Client: The target is the Transposase IS111A/IS1328/IS1533 N-terminal domain-containing protein from Acaryochloris.

Target sequence: MKRRQVIVPKEIALNSSLRQQSYEGKNLFIGIDGHKYTYSVAVVMEGGLVKKWQTLVDPVKLAHQLTAYFPKALLHSVYEAGFSGFILHRQLTNVGIANQVVNAASIETTV

Starting nanobody sequence: QVQLQESGGGLVQAGGSLRLSCAASRSLDSIAKTNWYRQPPGMQRELVATIANGGGITYADSVKGRFTISRDRARNTVYLQMNSLKPEDTGVYYCNALVGLGSAFNLKLYWGQGTQVTVSS

A model of the two together, with the target as the first chain:
Amino acid sequence: MKRRQVIVPKEIALNSSLRQQSYEGKNLFIGIDGHKYTYSVAVVMEGGLVKKWQTLVDPVKLAHQLTAYFPKALLHSVYEAGFSGFILHRQLTNVGIANQVVNAASIETTV
Amino acid sequence: QVQLQESGGGLVQAGGSLRLSCAASRSLDSIAKTNWYRQPPGMQRELVATIANGGGITYADSVKGRFTISRDRARNTVYLQMNSLKPEDTGVYYCNALVGLGSAFNLKLYWGQGTQVTVSS
């Protein structure tokens, strides 16, 4: 796992600005993989992967980060029940993200 | 990887009903979320309905009360029951599967080939 905040290239900052304009009204699907101290986050849309990053566990910060990265997008998040409890669900819902908790069997396998 | 096959499309008069099927090549329990999209003629694809493996369901406002998403885990199939169809429901309907949750950035959408729905006035 890696921390994107240790490296914030200019292209990431520019892409954040472009993503604000590029994703309005689009349906984005967010997977949140919660660990004891970190979130691994991936965002996909109909055309493929949009963004991946890791961040420290902070439900409030993550919820606001998602809306800041993808303003006016229709955000749909999922995470597996476990380390990520109802606090994350509440914070995601508070900022208008449609969150669903899923079963562990949805984890990708190398089949 | 997941293969998805849609079926059940066709020509129907306004006010009629159709049931679409999306057969998956793997267990629905191994898929985080299955989605139905549609692409009206000359327009971009739009999300219609979603079902998560935990049972959570969402609908686009334009289809609430008319469309119902459901699943049959034994047949690895997700359905879209479309009632009270309108000409504006015309389009190619695609299912897709969101896979890879919890697998270190391997999140991906897999698409079916689509099935045509035409609603005549």

Consultant: Every structure and binding change here comes from computational prediction, not measurement.

Client: For the first step, what's the verdict on D29Y with N106I?

Consultant: Unfavourable, with much weaker predicted binding. The binder's Asp29, in CDR1, starts with a backbone hydrogen bond to target Ser106, while its Asn106, in CDR3, only grazes target Glu108. With both replaced by larger, more hydrophobic residues, the nanobody cannot be placed reliably, so contacts cannot explain the loss.

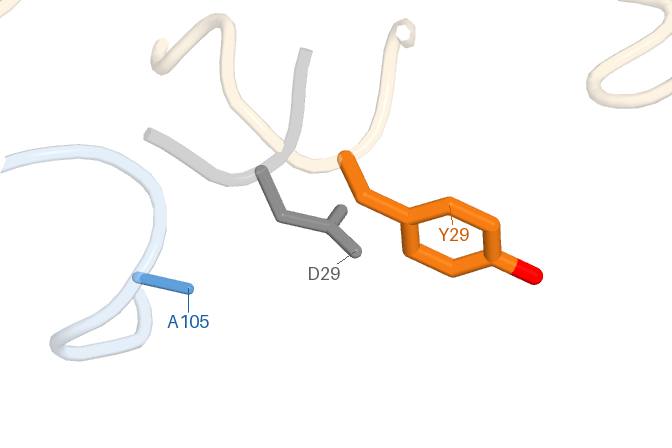
D29Y near target Ala105, with the old side chain gray, the new one orange and the target's residues blue. Here and below, any dashes link polar atoms that lie close in one sampled model; the text counts only contacts that most of the models share.

Client: Before I put N53D and G100D on the order sheet, do they hurt binding?

Consultant: Yes, predicted binding suffers badly. In the starting binder, Asn53 of CDR2 hydrogen-bonds to the backbone of target Asn103, and Gly100 of CDR3 brushes target Ser106 and Glu108. Added acids might be repelled by that glutamate, but there is no dependable structure to check.

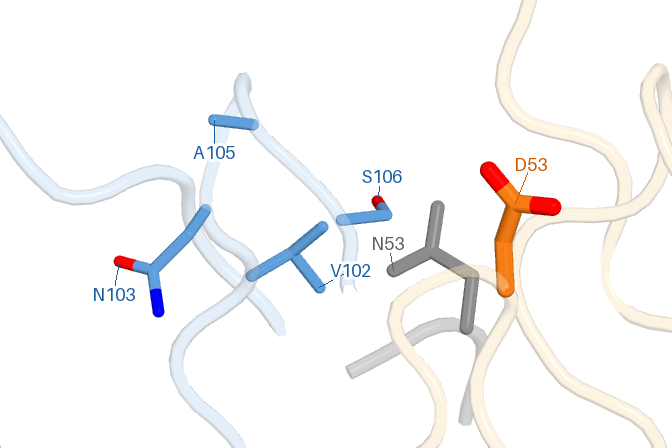
N53D beside target Val102, Asn103, Ala105 and Ser106.

Client: Could you say whether A104L with N106D is a favourable change?

Consultant: Yes, strongly favourable in the prediction. In CDR3, Ala104 has no stable contact, whereas Leu104 reaches target Gly31, Val78 and Tyr79, taking over the latter two from binder Leu101. Binder Asp106 trades asparagine's faint touch on target Glu108 for a salt bridge with target Lys52. Hydrophobic burial and charge pairing could both contribute. Both mutations carry forward into the best design so far.

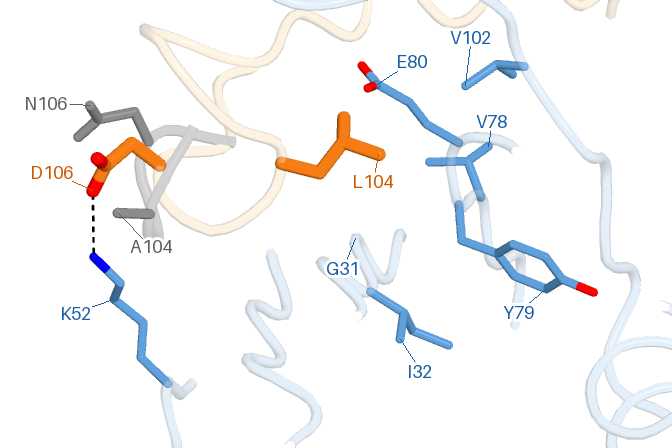
A104L and N106D, with the old binder laid onto the new pose, near target Gly31, Lys52, Val78 and Tyr79.

Client: Suppose I57T and L101M are introduced into that design. What happens to binding?

Consultant: Probably little change, according to the prediction. Binder position 57, in CDR2, skims target Gln100 as either isoleucine or threonine. Binder Leu101 now only brushes target Ile107, and methionine makes no lasting contact. Neither position seems to bear much load, and neither mutation is kept.

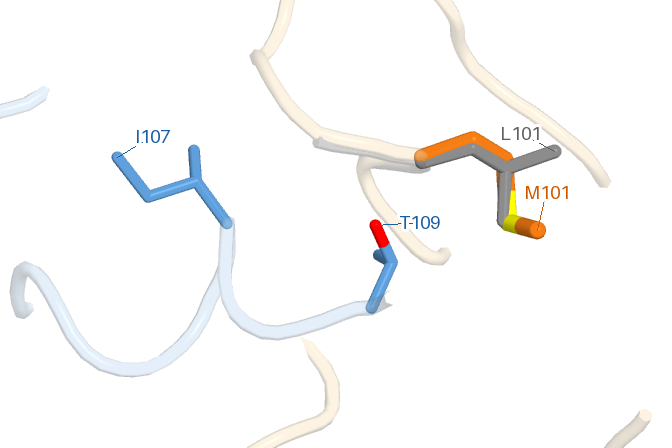
L101M with target Ile107 and Thr109.

Client: What's the verdict on G56D with F105L?

Consultant: Unfavourable, with modelled binding far below the best design so far. Binder position 56, in CDR2, keeps its backbone hydrogen bond to target Gln100. In CDR3, Phe105 lies against target Ser40, Val41 and Lys52, and its backbone hydrogen-bonds to that lysine. Leucine stays on the patch but loses both links to the lysine. The ring may seat the loop better, though the added acid could also matter.

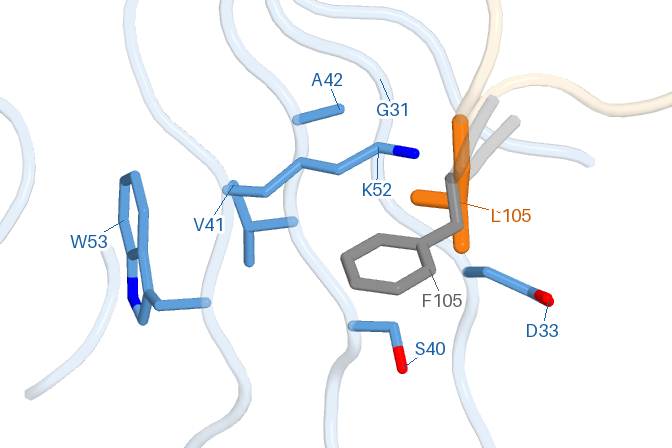
F105L among target Asp33, Ser40, Val41, Ala42 and Lys52.

Client: Before I order S30P with L98Y, does that pair hurt binding?

Consultant: Yes, computed binding drops steeply. In CDR1, proline loses Ser30's light touch on the target loop around Ser106. In CDR3, Tyr98 keeps leucine's contact with target Phe29 and adds target Val78, but the nanobody shifts, and its Lys33 loses a hydrogen bond to target Gln100. Either the bulkier ring or proline's rigid backbone could be responsible.

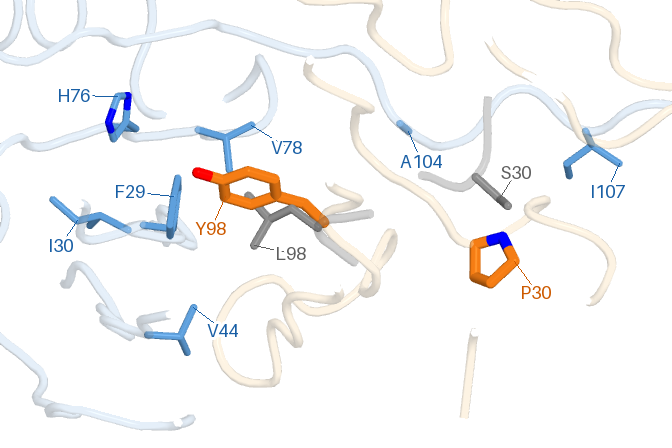
L98Y and S30P with target Phe29, Val78, Ala104 and Ile107.

Client: Is L101R with F105V favourable for binding?

Consultant: No, it is predicted to be very unfavourable. Binder Arg101 merely grazes target Glu108, much as leucine grazes target Ile107. Binder Val105 retains phenylalanine's partners, yet neighbouring Leu104 loses target Gly31, and the salt bridge to target Lys52 breaks. A small, branched side chain may support this stretch of CDR3 less well.

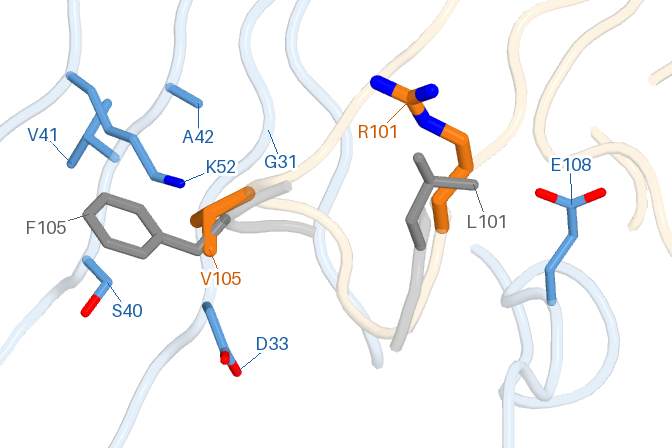
F105V and L101R with target Ser40, Val41, Lys52 and Glu108.

Client: Suppose the next step brings in G102A and S103R. What then?

Consultant: Binding is expected to weaken greatly. These CDR3 residues touch the target only lightly, Gly102 at target Ile107 and Thr109, and Ser103 at target Asp33. Alanine just reaches target Glu80, and arginine finds no steady partner. The binder moves, pulling its Leu104 off target Val78 and Tyr79, which suggests that this segment helps position its neighbours.

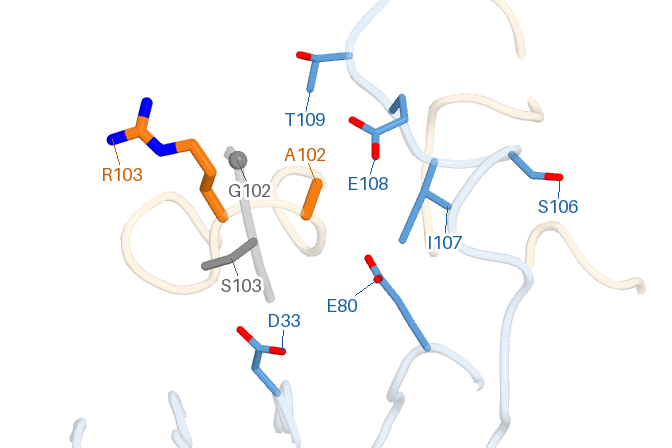
G102A and S103R with target Asp33, Glu80, Ile107 and Thr109.

Client: What's the verdict on A52S with L104A?

Consultant: Unfavourable, with a large predicted loss. Binder position 52, in CDR2, rests on target Gln100 either way. Trimming binder Leu104 gives up target Gly31, Val78 and Tyr79 in exchange for Ser40 and Val41, and the salt bridge to target Lys52 disappears. Alanine's short reach looks the likelier cause.

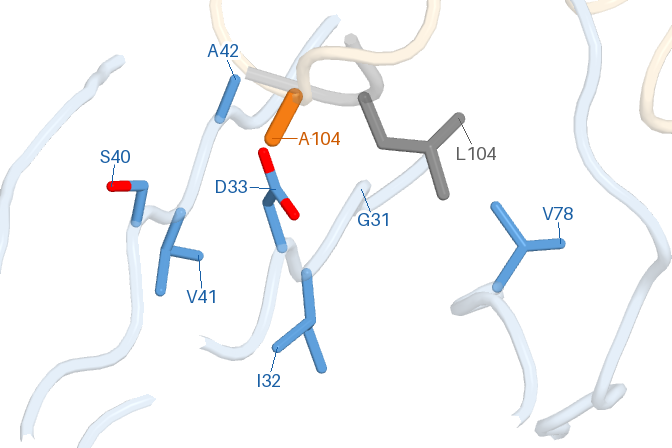
L104A with target Gly31, Ser40, Val41 and Val78.

Client: Before N53D and S103D go on the order sheet, do they hurt binding?

Consultant: Yes, modelled binding suffers. Binder Asp53 preserves asparagine's hydrogen bond to the backbone of target Asn103. Binder Asp103, however, puts a negative charge near target Asp33, where serine is uncharged, and the salt bridge to target Lys52 is lost. Repulsion plausibly contributes.

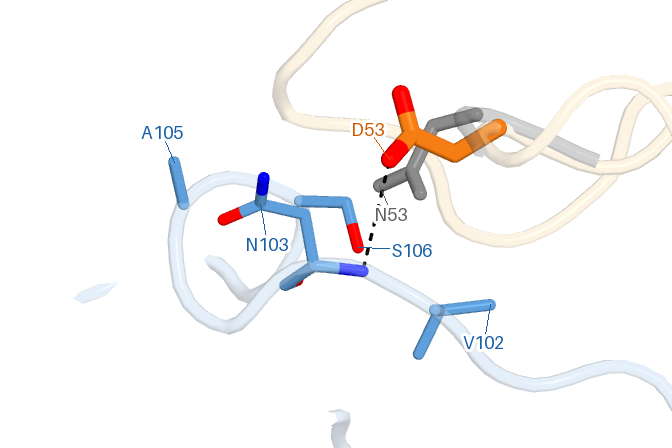
N53D with target Val102, Asn103, Ala105 and Ser106.

Client: Could you say whether A52L with D106P is favourable?

Consultant: No, the prediction is strongly unfavourable. No reliable complex emerges, so any reason is tentative. Proline removes the binder's charge partner for target Lys52 and constrains CDR3, while leucine may crowd the spot where binder Ala52 meets target Gln100.

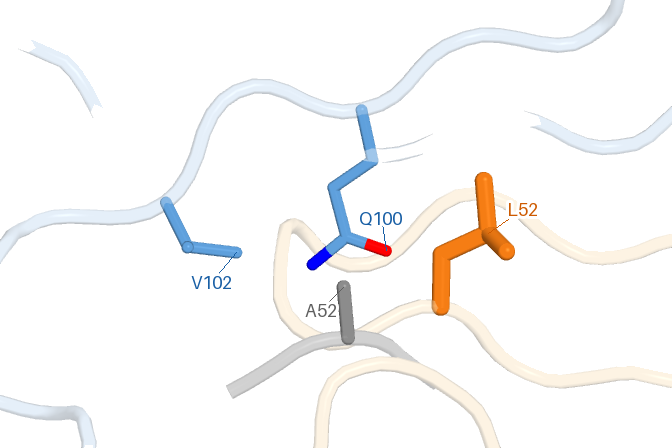
A52L beside target Gln100 and Val102.

Client: Suppose D29R and G102H go in. How does binding respond?

Consultant: It is expected to stay about the same. Binder Asp29 only brushes target Ala105 in the best design so far, and arginine has no stable contact. Binder His102 skims target Ile107 as glycine does, so glycine is apparently not essential there. Some contacts rearrange elsewhere without a net benefit, and neither mutation is kept.

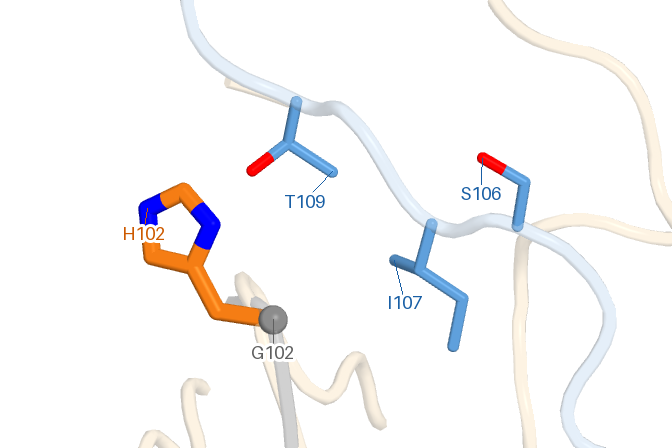
G102H near target Ser106, Ile107 and Thr109.

Client: What's the verdict on A52R with L107V?

Consultant: Unfavourable, with far weaker computed binding. The binder's Leu107, in CDR3, covers target Gly31, Ala42 and Val44, and valine may be too short for that. Arginine may also be too large to replace binder Ala52 against target Gln100. The variant's placement is too uncertain to test either idea.

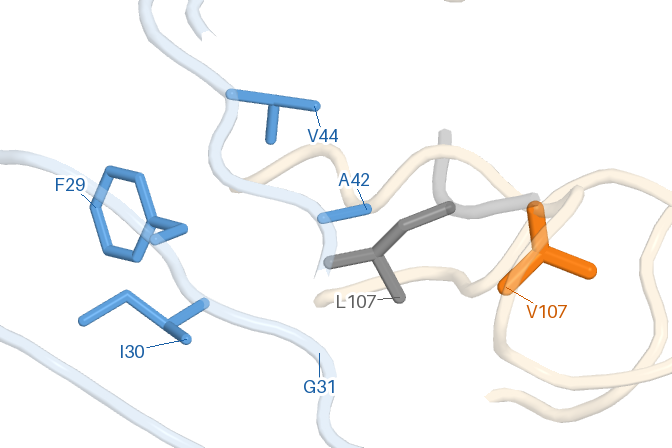
L107V with target Phe29, Gly31, Ala42 and Val44.

Client: Before I order K33H with L104N, does it hurt binding?

Consultant: Yes, predicted binding falls. In CDR1, Lys33 lies against target Phe29 and hydrogen-bonds to target Gln100, while histidine meets target Val78 instead. Binder Asn104 holds none of leucine's contacts, and the nanobody shifts, with its Leu101 returning to target Val78 and Tyr79. A polar amide probably suits that hydrophobic patch poorly.

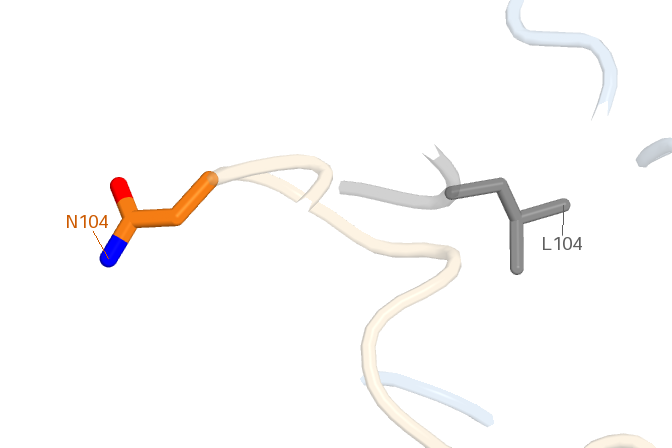
L104N with the old binder laid onto the new pose and no target residue close enough to draw.

Client: Is G100T with F105M a favourable change?

Consultant: No, it is modelled as unfavourable. Binder Thr100 replaces glycine's light contacts with a hydrogen bond to the backbone of target Ala105. Binder Met105 spreads across the target strands and keeps the backbone bond to target Lys52, but no longer packs against that residue. Binder Asn35 and Arg45 also lose target Phe29 and Glu46, respectively. The gains apparently fail to offset the losses.

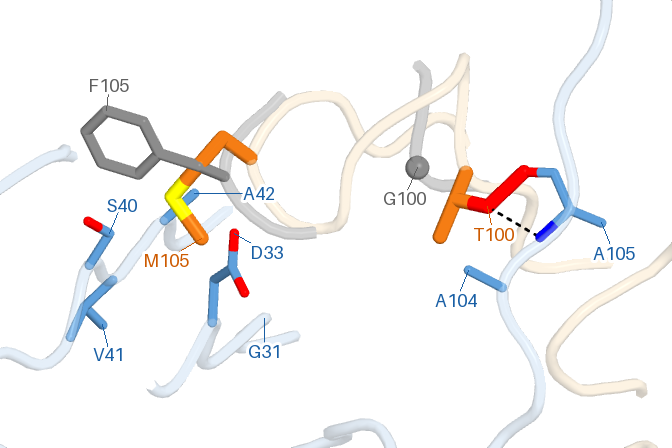
F105M and G100T with target Asp33, Ser40, Val41, Ala42 and Ala105.

Client: Suppose K33L and A52S are introduced. What happens?

Consultant: Binding is predicted to improve. Binder Leu33 gives up lysine's hydrogen bond but nestles against target Phe29, Val78 and Gln100, a largely hydrophobic surface that plausibly prefers an uncharged side chain. Binder Ser52 rests on target Gln100 as alanine does, while binder Gly56 loses its bond to that glutamine. This step does not separate the two mutations, and both join the best design so far.

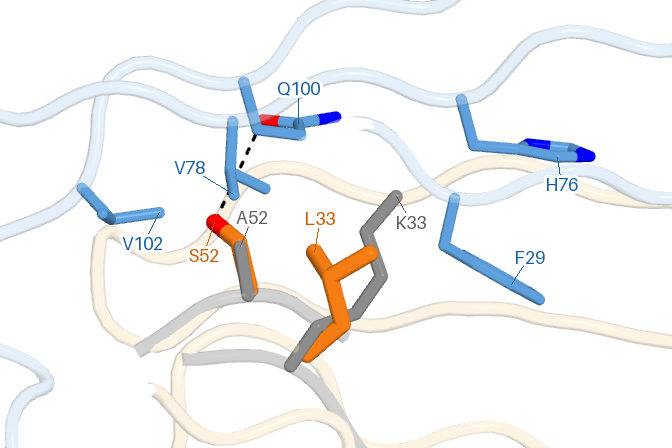
K33L and A52S with target Phe29, Val78 and Gln100.

Client: What's the verdict on adding G54F and G102D?

Consultant: Unfavourable, with weaker predicted binding. In CDR2, Gly54 only grazes target Asn103, whereas phenylalanine lies against both it and target Val101. Binder Asp102 loses glycine's light contacts with target Ser106, Ile107 and Thr109. These contacts don't clearly explain the decline.

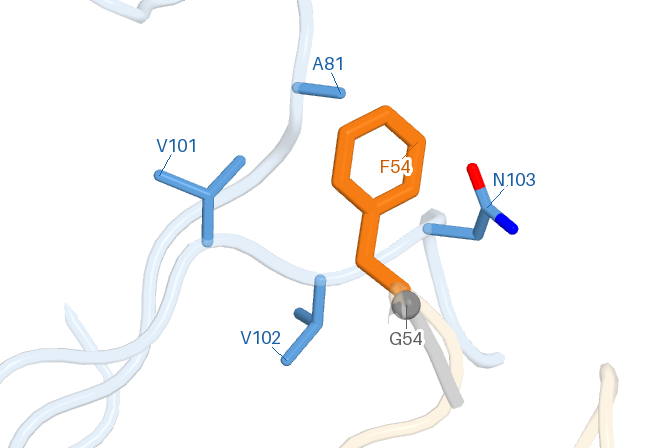
G54F near target Ala81, Val101, Val102 and Asn103.

Client: Before I put F105L and L107Y on the order sheet, do they hurt binding?

Consultant: Yes, severely in the prediction. Binder Leu105 again lets go of target Lys52. Binder Tyr107 reaches target Val78 but abandons Ile30, Ala42 and Val44, while binder Leu104 loses target Gly31, Val78 and Tyr79. The tyrosine may be competing for that leucine's space.

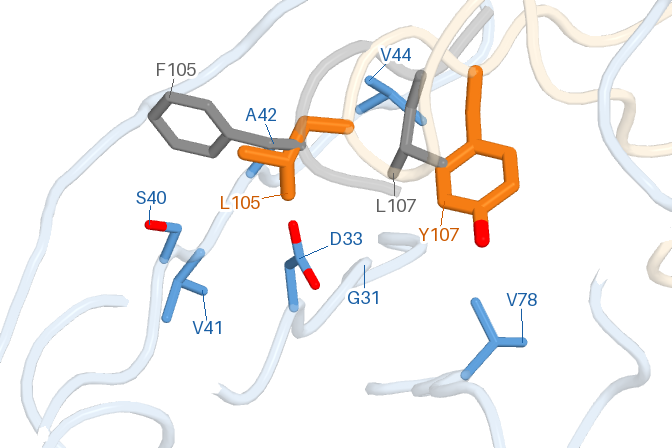
F105L and L107Y with target Gly31, Ser40, Ala42, Val44 and Val78.

Client: Could you say whether N53E with L109Y is favourable?

Consultant: No, computed binding is weaker. Binder Glu53 keeps the bond to the backbone of target Asn103 and gains contacts nearby. In CDR3, Tyr109 keeps target Val44 and Met45 and bonds to the backbone of target Glu46, but loses target Phe29. Binder Tyr37 also leaves that phenylalanine, and binder Leu107 loses target Ile30 and Ala42. Disturbed packing may outweigh the new contacts.

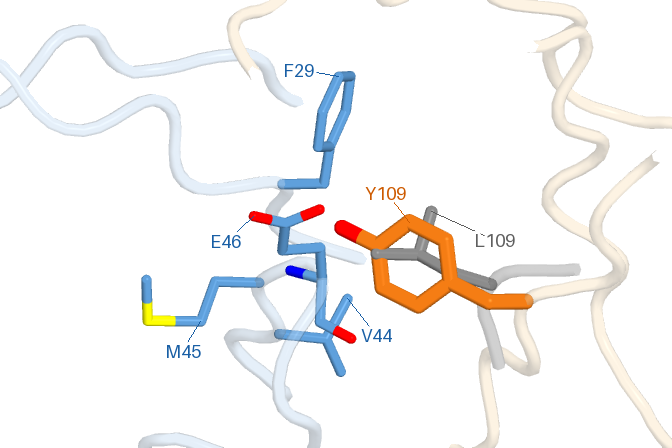
L109Y with target Phe29, Val44, Met45 and Glu46.

Client: Which design comes out best overall?

Consultant: The one carrying K33L, A52S, A104L and N106D. It is predicted to bind far better than the start, with a confidently modelled interface.

Final sequence: QVQLQESGGGLVQAGGSLRLSCAASRSLDSIALTNWYRQPPGMQRELVATISNGGGITYADSVKGRFTISRDRARNTVYLQMNSLKPEDTGVYYCNALVGLGSLFDLKLYWGQGTQVTVSS

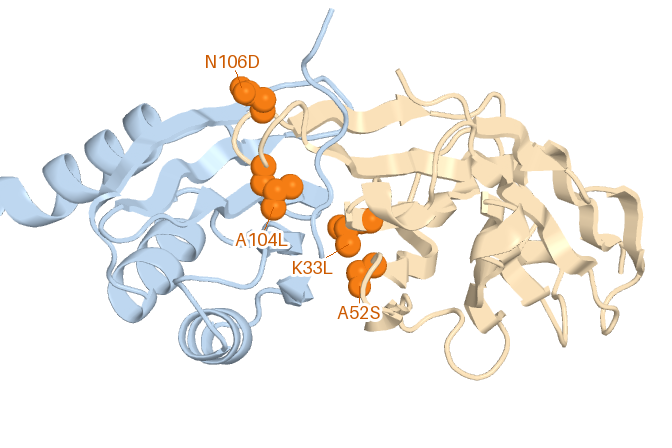
The whole final complex, with the target pale blue, the binder pale orange and the side chains of K33L, A52S, A104L and N106D as orange spheres.

Client: What does this target want from a binder?

Consultant: The predictions favour hydrophobic coverage of its strands, mostly by CDR3. Binder Leu104 covers target Gly31, Val78 and Tyr79, and binder Phe105 meets target Ser40, Val41 and Lys52. Binder Leu107 and Leu109 extend the coverage around target Val44, while binder Leu33 and Leu98 share target Phe29 and Val78, with binder Asn35 and Tyr37 also against that phenylalanine.

Around this core, they favour matched polar partners: binder Asp106 with target Lys52, binder Asn53 with the backbone of target Asn103, and a small residue at binder position 52 against target Gln100. In the final model, binder Arg26 and Arg45 also form salt bridges with target Glu108 and Glu46, respectively.

Because the mutations come in pairs, rules for single positions remain inferences. On the binder, the predictions argue against a small or polar residue at 104, replacing the ring at 105, tyrosine at 98, 107 or 109, bulk at 52, and acids at 53, 100, 102 or 103. They favour keeping the core packing and the salt bridge to target Lys52 intact over collecting extra contacts at their expense.